The target is an RNA polymerase sigma-70 factor of the ECF subfamily, from Sphingobacteriaceae. Its binding site lies mainly on helices in the C-terminal part of the chain and mixes aromatic, aliphatic and basic side chains.

Target sequence: MLNFPPANMTDYAQYDDTQLVELLQKRDTLAYTEIYTRFWPTLFRHALRMLRDEDDATDVVQDIFVVLWEKAAALNLSGSLAGYLYRATRNRVIDRIARHKLEQQYLNSLEDYLKQGAPLADEALIASELAQRIEMEVAKLPKKMQRIFSMRQEAQHSYREIAESIGTTEGNVKKQLYNAMKLMKSKFHVLFLMGLWYVLIFLYRHFF

The binder is a 69-residue minibinder with two helices joined by a loop.

Starting sequence: SKEEIIRELRSHIKIILSEIRVVKYLYKIAKETADGEEARKIREELKEELDIAYKVLKILEEILEELEE

Predicted structure:
């Protein structure tokens, strides 16, 4: 039986995947962090290659690790941790690709509709109403928040660039943007629920 | 009446797509600007709204496709 000299109490990089999973099941945060560090770059590259969008790829991989942590105590892998993470990544990527196709399907249907001679004015009016709805909710924000919210959205300015433009810190820009997001979320949550109710009523009236 | 159903259906689809764009942007902000329990719950709620919105969008587009055949 050999004792190693302690330079660090535990070096989680020395554990294999099976040992990390056993520690994760006990809610060991350092094991979770090691798994994240070990697998993130590979999973991200796979997701990015297929999605071609950094935000979507980041979101997919983050979701997988959130679920891994939330289900850690009950985790029962039939195969390797790597296999589990790869399959989860692929499944979420497929879902994201399907969602993108749904968005494109509407654009294709609109193109066909216009080719049949449908009134262009009606479609332009509808698009203007959608843009106005978003602008109306932004316009209700405090003036400083409006400016920050719009600069981040429209021109994709970095937080540093926004901070310099307004004469404040990056930390304050992030704080203001987070608060603006919360205000917008509360307004759009209600509108989202109303939209769902109208769809349900429409479907019931015409199909049930 | 079929033309009226299709027009109303297209209106619902446009509204759902507009809401998806807004929720995606709010999710991006929540992800980029904060961490902790509150931000995590907000991200989860926004993801649930997105999941529902895409399921509704799929149903509406399938119905539209059938009506236009």
């Amino acid at each position: 039986m050999l004792n190693f000299p302690p330079a660090n109490m535990t070096d989680y990089a020395q554990y294999d995947d099976t040992q990390l999973v056993e520690l994760l099941q006990k809610r060991d945060t350092l094991a979770y962090t090691e798994i994240y560090t070990r697998f993130w770059p590979t999973l991200f590259r796979h997701a990015l290659r297929m999605l071609r969008d950094e935000d979507d790829a980041t979101d997919v991989v983050q979701d997988i690790f959130v679920v891994l942590w939330e289900k850690a105590a009950a985790l029962n892998l039939s195969g390797s941790l790597a296999g589990y993470l790869y399959r989860a990544t692929r499944n979420r990527v497929i879902d994201r690709i399907a969602r993108h196709k749904l968005e494109q399907q509407y654009l294709n249907s609109l193109e066909d509709y216009l080719k049949q001679g449908a009134p262009l004015a009606d479609e332009a009016l509808i698009a203007s109403e959608l843009a106005q709805r978003i602008e109306m909710e932004v316009a209700k924000l405090p003036k400083k928040m409006q400016r920050i919210f719009s600069m981040r959205q429209e021109a994709q300015h970095s937080y540093r660039e926004i901070a310099e433009s307004i004469g404040t810190t990056e930390g304050n820009v992030k704080k203001q943007l987070y608060n603006a997001m919360k205000l917008m979320k509360s307004k759009f949550h209600v509108l989202f629920l109303m939209g769902l109710w109208y769809v349900l009523i429409f479907l019931y009236r015409h199909f049930f | 009446s079929k033309e009226e159903i299709i027009r109303e259906l297209r209106s619902h689809i446009k509204i759902i797509l507009s809401e998806i764009r807004v929720v995606k942007y709010l999710y991006k902000i929540a992800k980029e600007t904060a961490d902790g329990e509150e931000a995590r719950k907000i991200r989860e709620e926004l993801k649930e709204e997105l999941d529902i919105a895409y399921k509704v969008l799929k149903i509406l587009e399938e119905i539209l496709e059938e009506l236009e055949e």

All structures and effects on binding described here are computed rather than measured. Each mutant is built on, and compared with, the best design so far, called the working design. Mutations always refer to the binder.

The first mutation, His12Asn, replaces a helix 1 histidine that rests against target Tyr198, Val199 and Phe202. Grafting it onto the starting design is predicted to loosen its grip, and it is not kept. Asn12 still meets target Val199 and Phe202 but no longer Tyr198, suggesting that the small amide covers this aromatic patch less well than the ring.

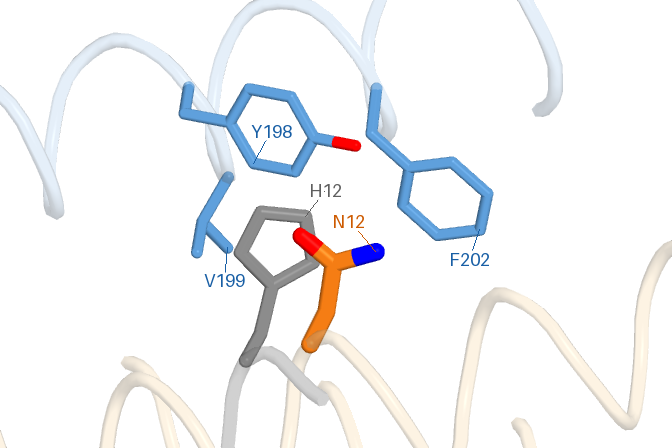
His12Asn, with the old side chain in gray, the new one in orange, and target Tyr198, Val199 and Phe202 in blue. Throughout, dashed lines are the polar contacts of just the one model drawn; the discussion ignores those that don't recur across predictions.

Glu49Lys reverses the charge of a helix 2 residue that hydrogen-bonds to target His189 and lies against Phe192. Modelled in the complex, this mutant appears to bind more strongly and becomes the working design. Lys49 keeps both interactions and also packs against target His189, while binder Ala39 reaches target Tyr178. The longer chain may help by offering more packing surface behind a polar tip.

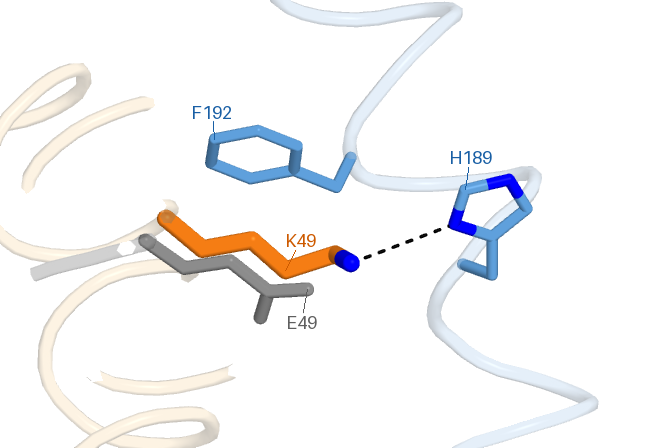
Glu49Lys beside target His189 and Phe192.

Glu38Phe, early in helix 2, replaces a glutamate that hydrogen-bonds to target Tyr178 and forms a salt bridge with Lys182. Predicted affinity falls sharply, and Glu38 stays. The mutant cannot be placed reliably on the target. Phenylalanine can make neither polar interaction, so an anchor has probably been removed.

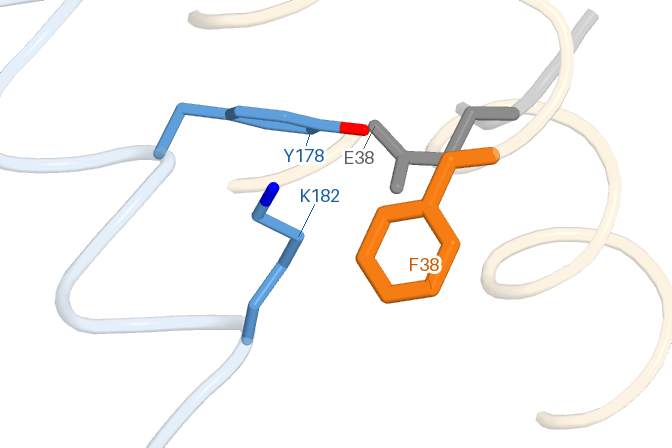
Glu38Phe laid onto the earlier pose, with target Tyr178 and Lys182.

Leu26Met + Tyr54Ala + Lys58Arg alters both helices. Leu26 sits among target Phe149, Met181, Met184 and Lys185; Tyr54 contacts target Arg99 and hydrogen-bonds to Glu103; Lys58 touches target Leu102. If these mutations are made, the binder is expected to bind much worse, so they are dropped. Met26 exchanges target Phe149 and Met184 for Phe188, and neither Ala54 nor Arg58 holds a stable contact. Lost packing on either helix could be responsible.

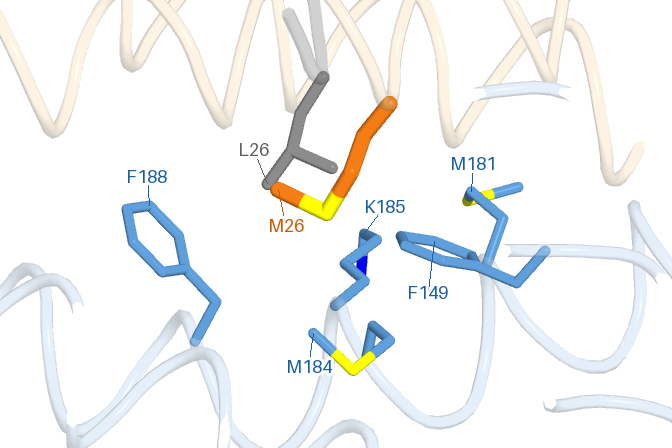
Leu26Met among target Phe149, Met181, Met184, Lys185 and Phe188.

Ile63Leu changes a residue near the end of helix 2 that contacts target Phe207. Adding it to the working design leaves the predicted grip about the same, and Ile63 is retained. Leu63 only grazes target Leu203, which suggests that the isoleucine contact contributes little.

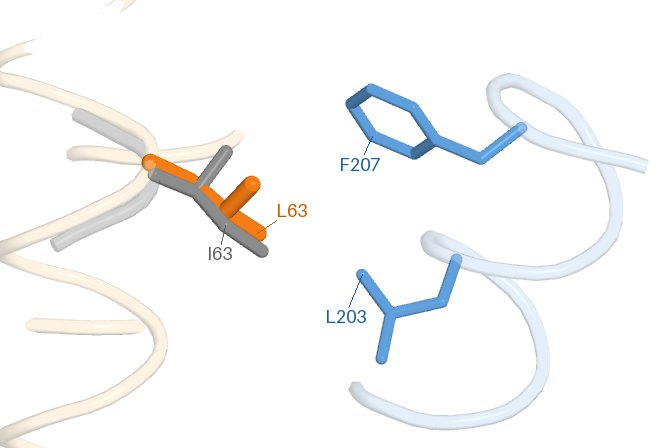
Ile63Leu near target Leu203 and Phe207.

Leu26Phe + Glu32Leu + Arg40Gln changes Leu26, in its pocket by target Phe149 and Met181; Glu32, which pairs with target Arg152 and hydrogen-bonds to Tyr159; and Arg40, which touches target Glu70. The modelled mutant appears to be a far weaker binder and is discarded. No dependable pose emerges. Crowding at binder position 26 and loss of the polar bonds at 32 are both plausible causes.

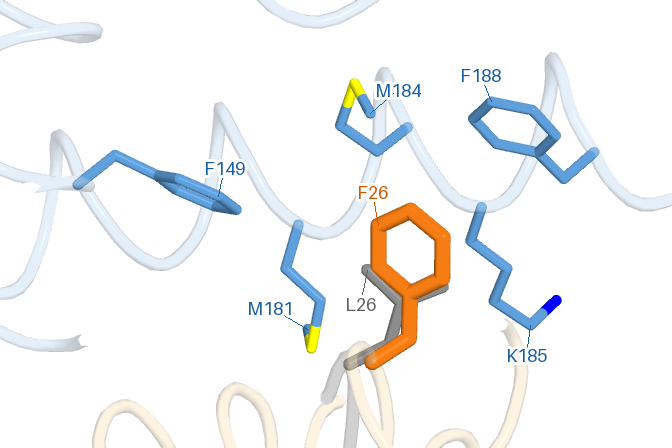
Leu26Phe with target Phe149, Met181, Met184, Lys185 and Phe188.

Ser18Gln + Glu19Lys + Lys24Gly + Tyr27Ile lies wholly in helix 1. Ser18 touches target Leu130, Glu19 meets target Phe192, Lys24 pairs with target Glu103, and Tyr27 brushes target Asp63. The set greatly weakens computed affinity and is rejected. The binder shifts, with Lys19 reaching target Phe188 and the Leu191 backbone, while the other new residues make faint contact at most. The lost salt bridge and glycine's tendency to destabilize helices may both contribute.

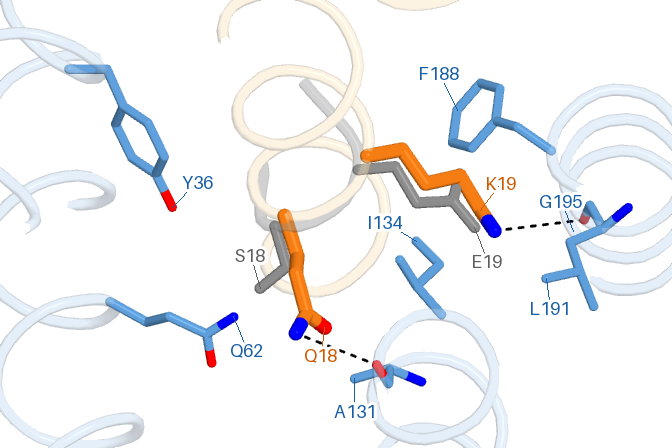
Glu19Lys + Ser18Gln near target Tyr36, Gln62, Phe188 and Leu191, with the old binder laid onto the new pose.

His12Met + Glu38Met + Lys49Thr + Tyr54Gln replaces the histidine beside target Tyr198 and the residues that hydrogen-bond to target Tyr178, His189 and Glu103, respectively. With these mutations, the binder is predicted to bind far worse, and none is kept. Its placement is too uncertain to assign contacts. The result fits an anchoring role for binder Glu38 but does not isolate it.

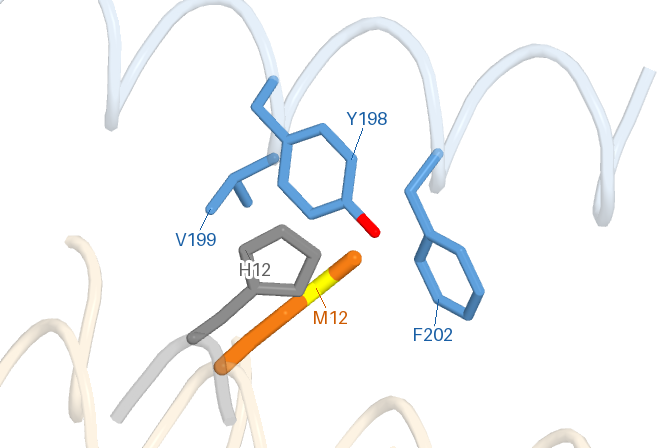
His12Met with target Tyr198, Val199 and Phe202.

Ile5Val + Glu8Asp + Glu32Asp shortens side chains at both ends of helix 1. Ile5 and Glu8 contact target Phe202 and His206, Glu8 also pairs with target Arg205, and Glu32 bonds to target Arg152 and Tyr159. Grafting on this set markedly loosens the predicted grip, so the working design stands. Val5 keeps only target His206. Asp8 loses its polar partners and approaches the like-charged target Asp122, while Asp32 keeps its salt bridge but loses the hydrogen bond. Reach therefore seems to matter even when charge is conserved.

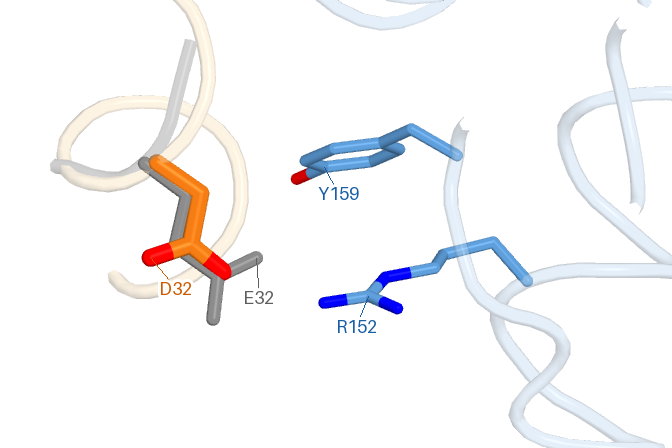
Glu32Asp with target Arg152 and Tyr159, the old binder superimposed on the new pose.

Lys14Glu + Val22Phe + Tyr25Phe changes the middle of helix 1. Lys14 touches target Ala127, Val22 meets target Ile134 and Phe188, and Tyr25 lies against target Phe149, Arg152 and Gln153, hydrogen-bonding to the backbone there. In the modelled complex this mutant appears stronger, and it becomes the working design. Phe22 additionally reaches target Phe149 and Met184, Phe25 keeps its packing without the hydrogen bonds, and Glu14 hydrogen-bonds to target Tyr106. Fuller occupation of a hydrophobic pocket is a likely reason, although no single mutation can be credited.

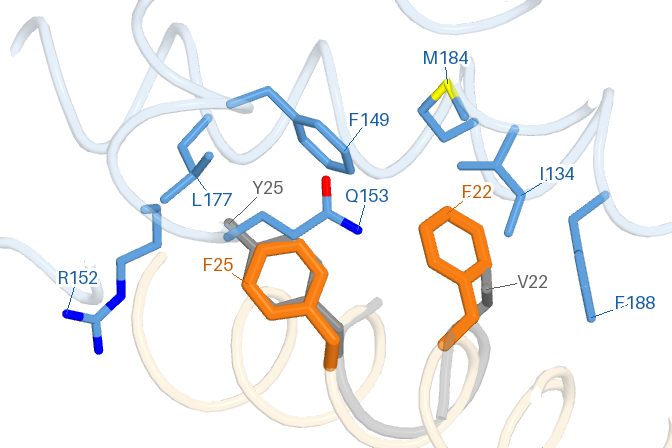
Tyr25Phe + Val22Phe among target Ile134, Phe149, Arg152, Gln153, Met184 and Phe188.

His12Asn + Glu19Leu + Ala34Ser + Ile63Lys spans the interface. His12 contacts target Tyr198, Val199 and Phe202; Glu19 faces target Phe188 and Phe192; loop residue Ala34 touches target Tyr178; and Ile63 meets target Phe207. The set improves predicted affinity and is carried forward whole. In a shifted pose, Leu19 adds target Leu130 and Gly195, Lys63 adds target Phe208, Ser34 keeps its partner, and Asn12 again misses target Tyr198. Leucine plausibly suits these nonpolar surroundings better than a carboxylate. Since His12Asn was unfavorable alone, its cost may be offset here or may differ in the new pose.

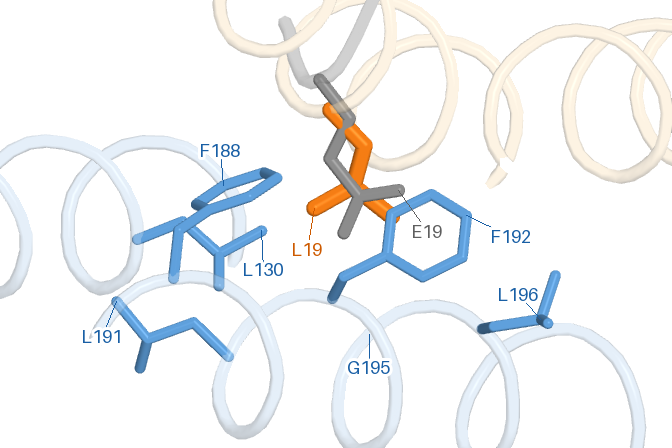
Glu19Leu among target Leu130, Phe188, Phe192 and Gly195.

Glu8Met + Phe22Val + Leu26Phe replaces Glu8, which hydrogen-bonds to target His206, and the neighboring Phe22 and Leu26, which share target Phe149. If these mutations are made, binding is expected to be much worse, and they are set aside. Met8 keeps only target Phe202, and Val22 gives up target Phe149 and Met184. Phe26 gains target Met184 and Phe188 but also loses Phe149. A ring at binder position 26 apparently cannot stand in for one at 22.

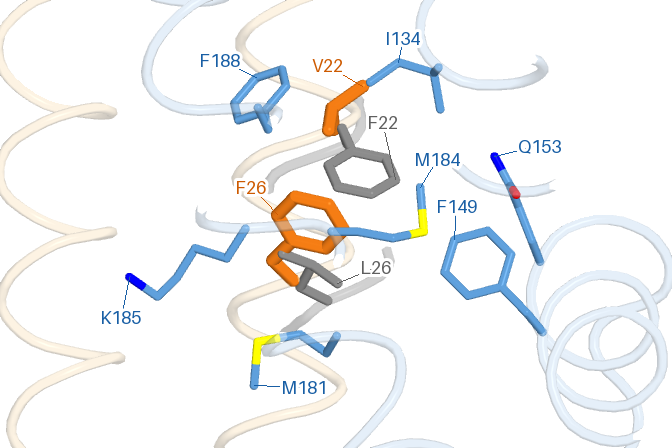
Leu26Phe + Phe22Val with target Ile134, Phe149, Met181, Met184 and Phe188.

Glu8Ile + Leu19Gln + Val23Ala changes the glutamate at target His206 and two helix 1 residues that cover target Phe188 and Phe192. Introducing them loosens the computed grip, and they are not adopted. Ile8 lacks the hydrogen bond, and Ala23 loses target Phe192. Gln19 bonds to the backbone of target Leu191 but leaves Leu130 and Gly195. The new hydrogen bond probably does not repay these losses.

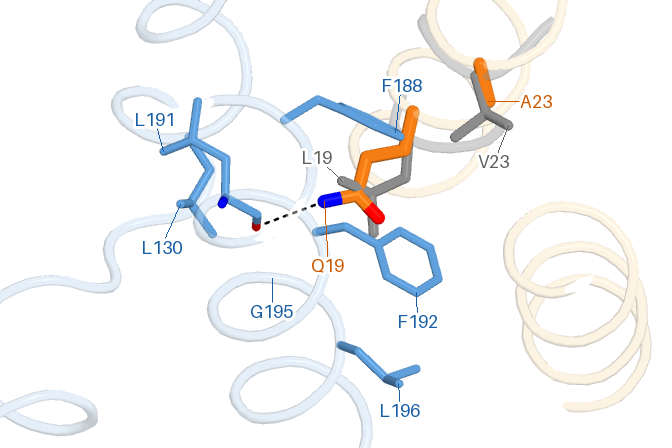
Leu19Gln + Val23Ala near target Leu130, Phe188, Leu191 and Phe192.

Leu60Met replaces a helix 2 leucine lying against target Val199, Phe202 and Leu203. The modelled mutant seems about equal as a binder, so Leu60 remains. Met60 keeps target Val199 and Leu203, suggesting that either nonpolar chain serves this patch.

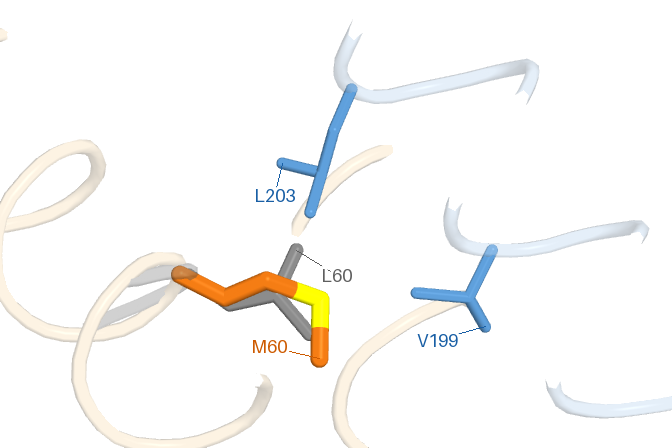
Leu60Met with target Val199 and Leu203, the old binder overlaid on the new pose.

Leu9Phe + Ser11Asn + Lys49Thr changes Leu9, which contacts target Phe202 and Phe207; Ser11, which has no stable partner; and Lys49, which hydrogen-bonds to target His189. Predicted affinity drops steeply, and the set is rejected. Phe9 trades target Phe207 for His206, Asn11 bonds to the backbone of target Leu125, and Thr49 keeps only target Phe192. Threonine may be too short to reach the histidine, though altered packing at the start of helix 1 could also matter.

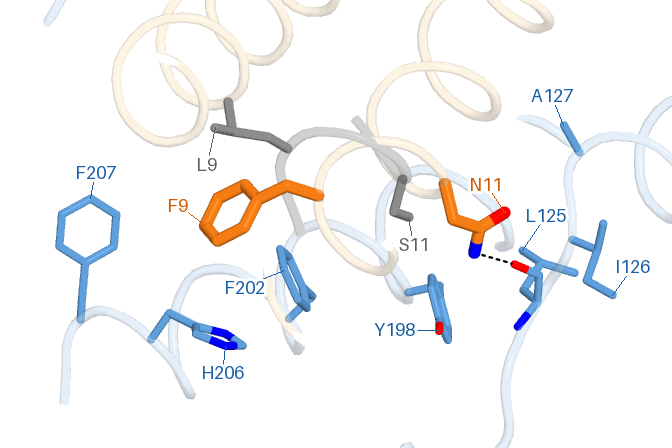
Leu9Phe + Ser11Asn near target Leu125, Phe202, His206 and Phe207.

Glu14Phe replaces a helix 1 glutamate that now only skims target Ala127. With this mutation, the binder is predicted to bind worse, and Glu14 stays. Phe14 packs against target Tyr106, Glu123 and Ala127, and binder Lys24 gains a salt bridge to target Glu103. These added contacts do not explain the decline.

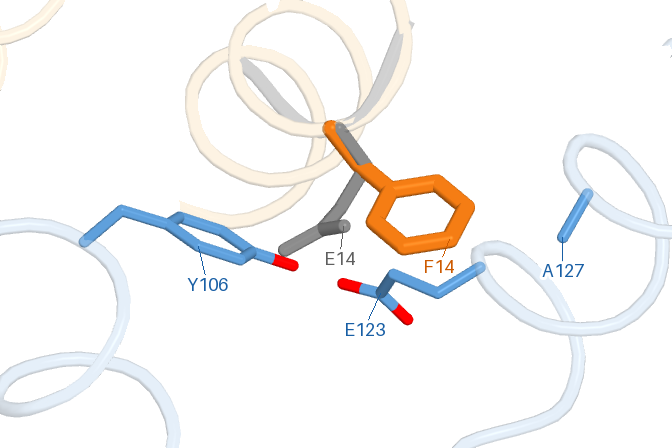
Glu14Phe with target Tyr106, Glu123 and Ala127, the old binder laid onto the new pose.

Ile15Glu + Leu19Val + Val56Ile alters aliphatic residues on both helices. Ile15 nestles among target Ile126, Leu130, Gly195, Tyr198 and Val199; Leu19 spans target Leu130, Phe188, Phe192 and Gly195; and Val56 meets target Leu196 and Val199. Grafting on this set greatly loosens the predicted grip, and it is discarded. The binder shifts, placing Glu15 near the like-charged target Glu129, while Val19 loses target Gly195 and Ile56 loses target Val199. Introducing a charge into a hydrophobic cluster is a likely cause, but it is not tested alone.

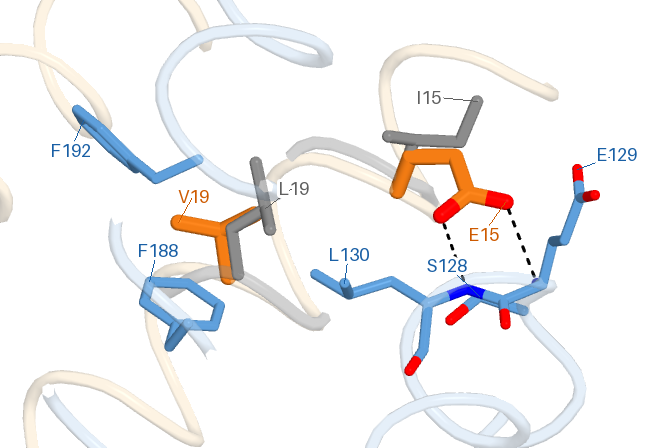
Ile15Glu + Leu19Val near target Glu129, Leu130, Phe188 and Phe192, with the old binder superimposed on the new pose.

The best design overall carries His12Asn + Lys14Glu + Glu19Leu + Val22Phe + Tyr25Phe + Ala34Ser + Glu49Lys + Ile63Lys. It is predicted to bind far better than the starting design, with a confidently modelled interface.

Final sequence: SKEEIIRELRSNIEIILSLIRFVKFLYKIAKETSDGEEARKIREELKEKLDIAYKVLKILEEKLEELEE

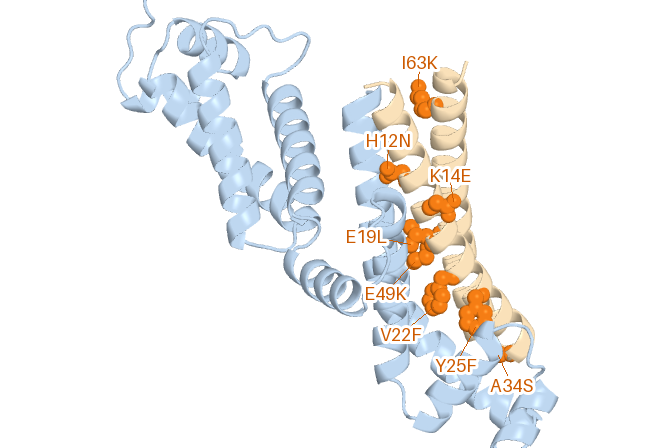
The final complex, with the target in pale blue, the binder in pale orange, and side chains that differ from the start as orange spheres.

Against this target, the predictions favor a continuous hydrophobic face on binder helix 1. Aliphatic Ile15, Leu19 and Val23 cover the surface around target Leu130, Phe188 and Phe192. Aromatic Phe22 and Phe25, with Leu26 and Ile29, surround target Phe149. On helix 2, Val56 and Leu60 extend the packing toward target Val199, and methionine is tolerated at 60.

Around this core, the predictions favor polar side chains long enough to reach their partners: Glu32 for target Arg152 and Tyr159, Glu38 for target Tyr178 and Lys182, Lys49 for target His189, and probably Glu8 for target His206. Single mutants argue against phenylalanine at binder positions 14 and 38. Combined mutants, which are less decisive about any one position, argue against charge at 15, polar residues at 19, smaller side chains at 22 or 23, replacement of Leu26, and shortening of the polar anchors.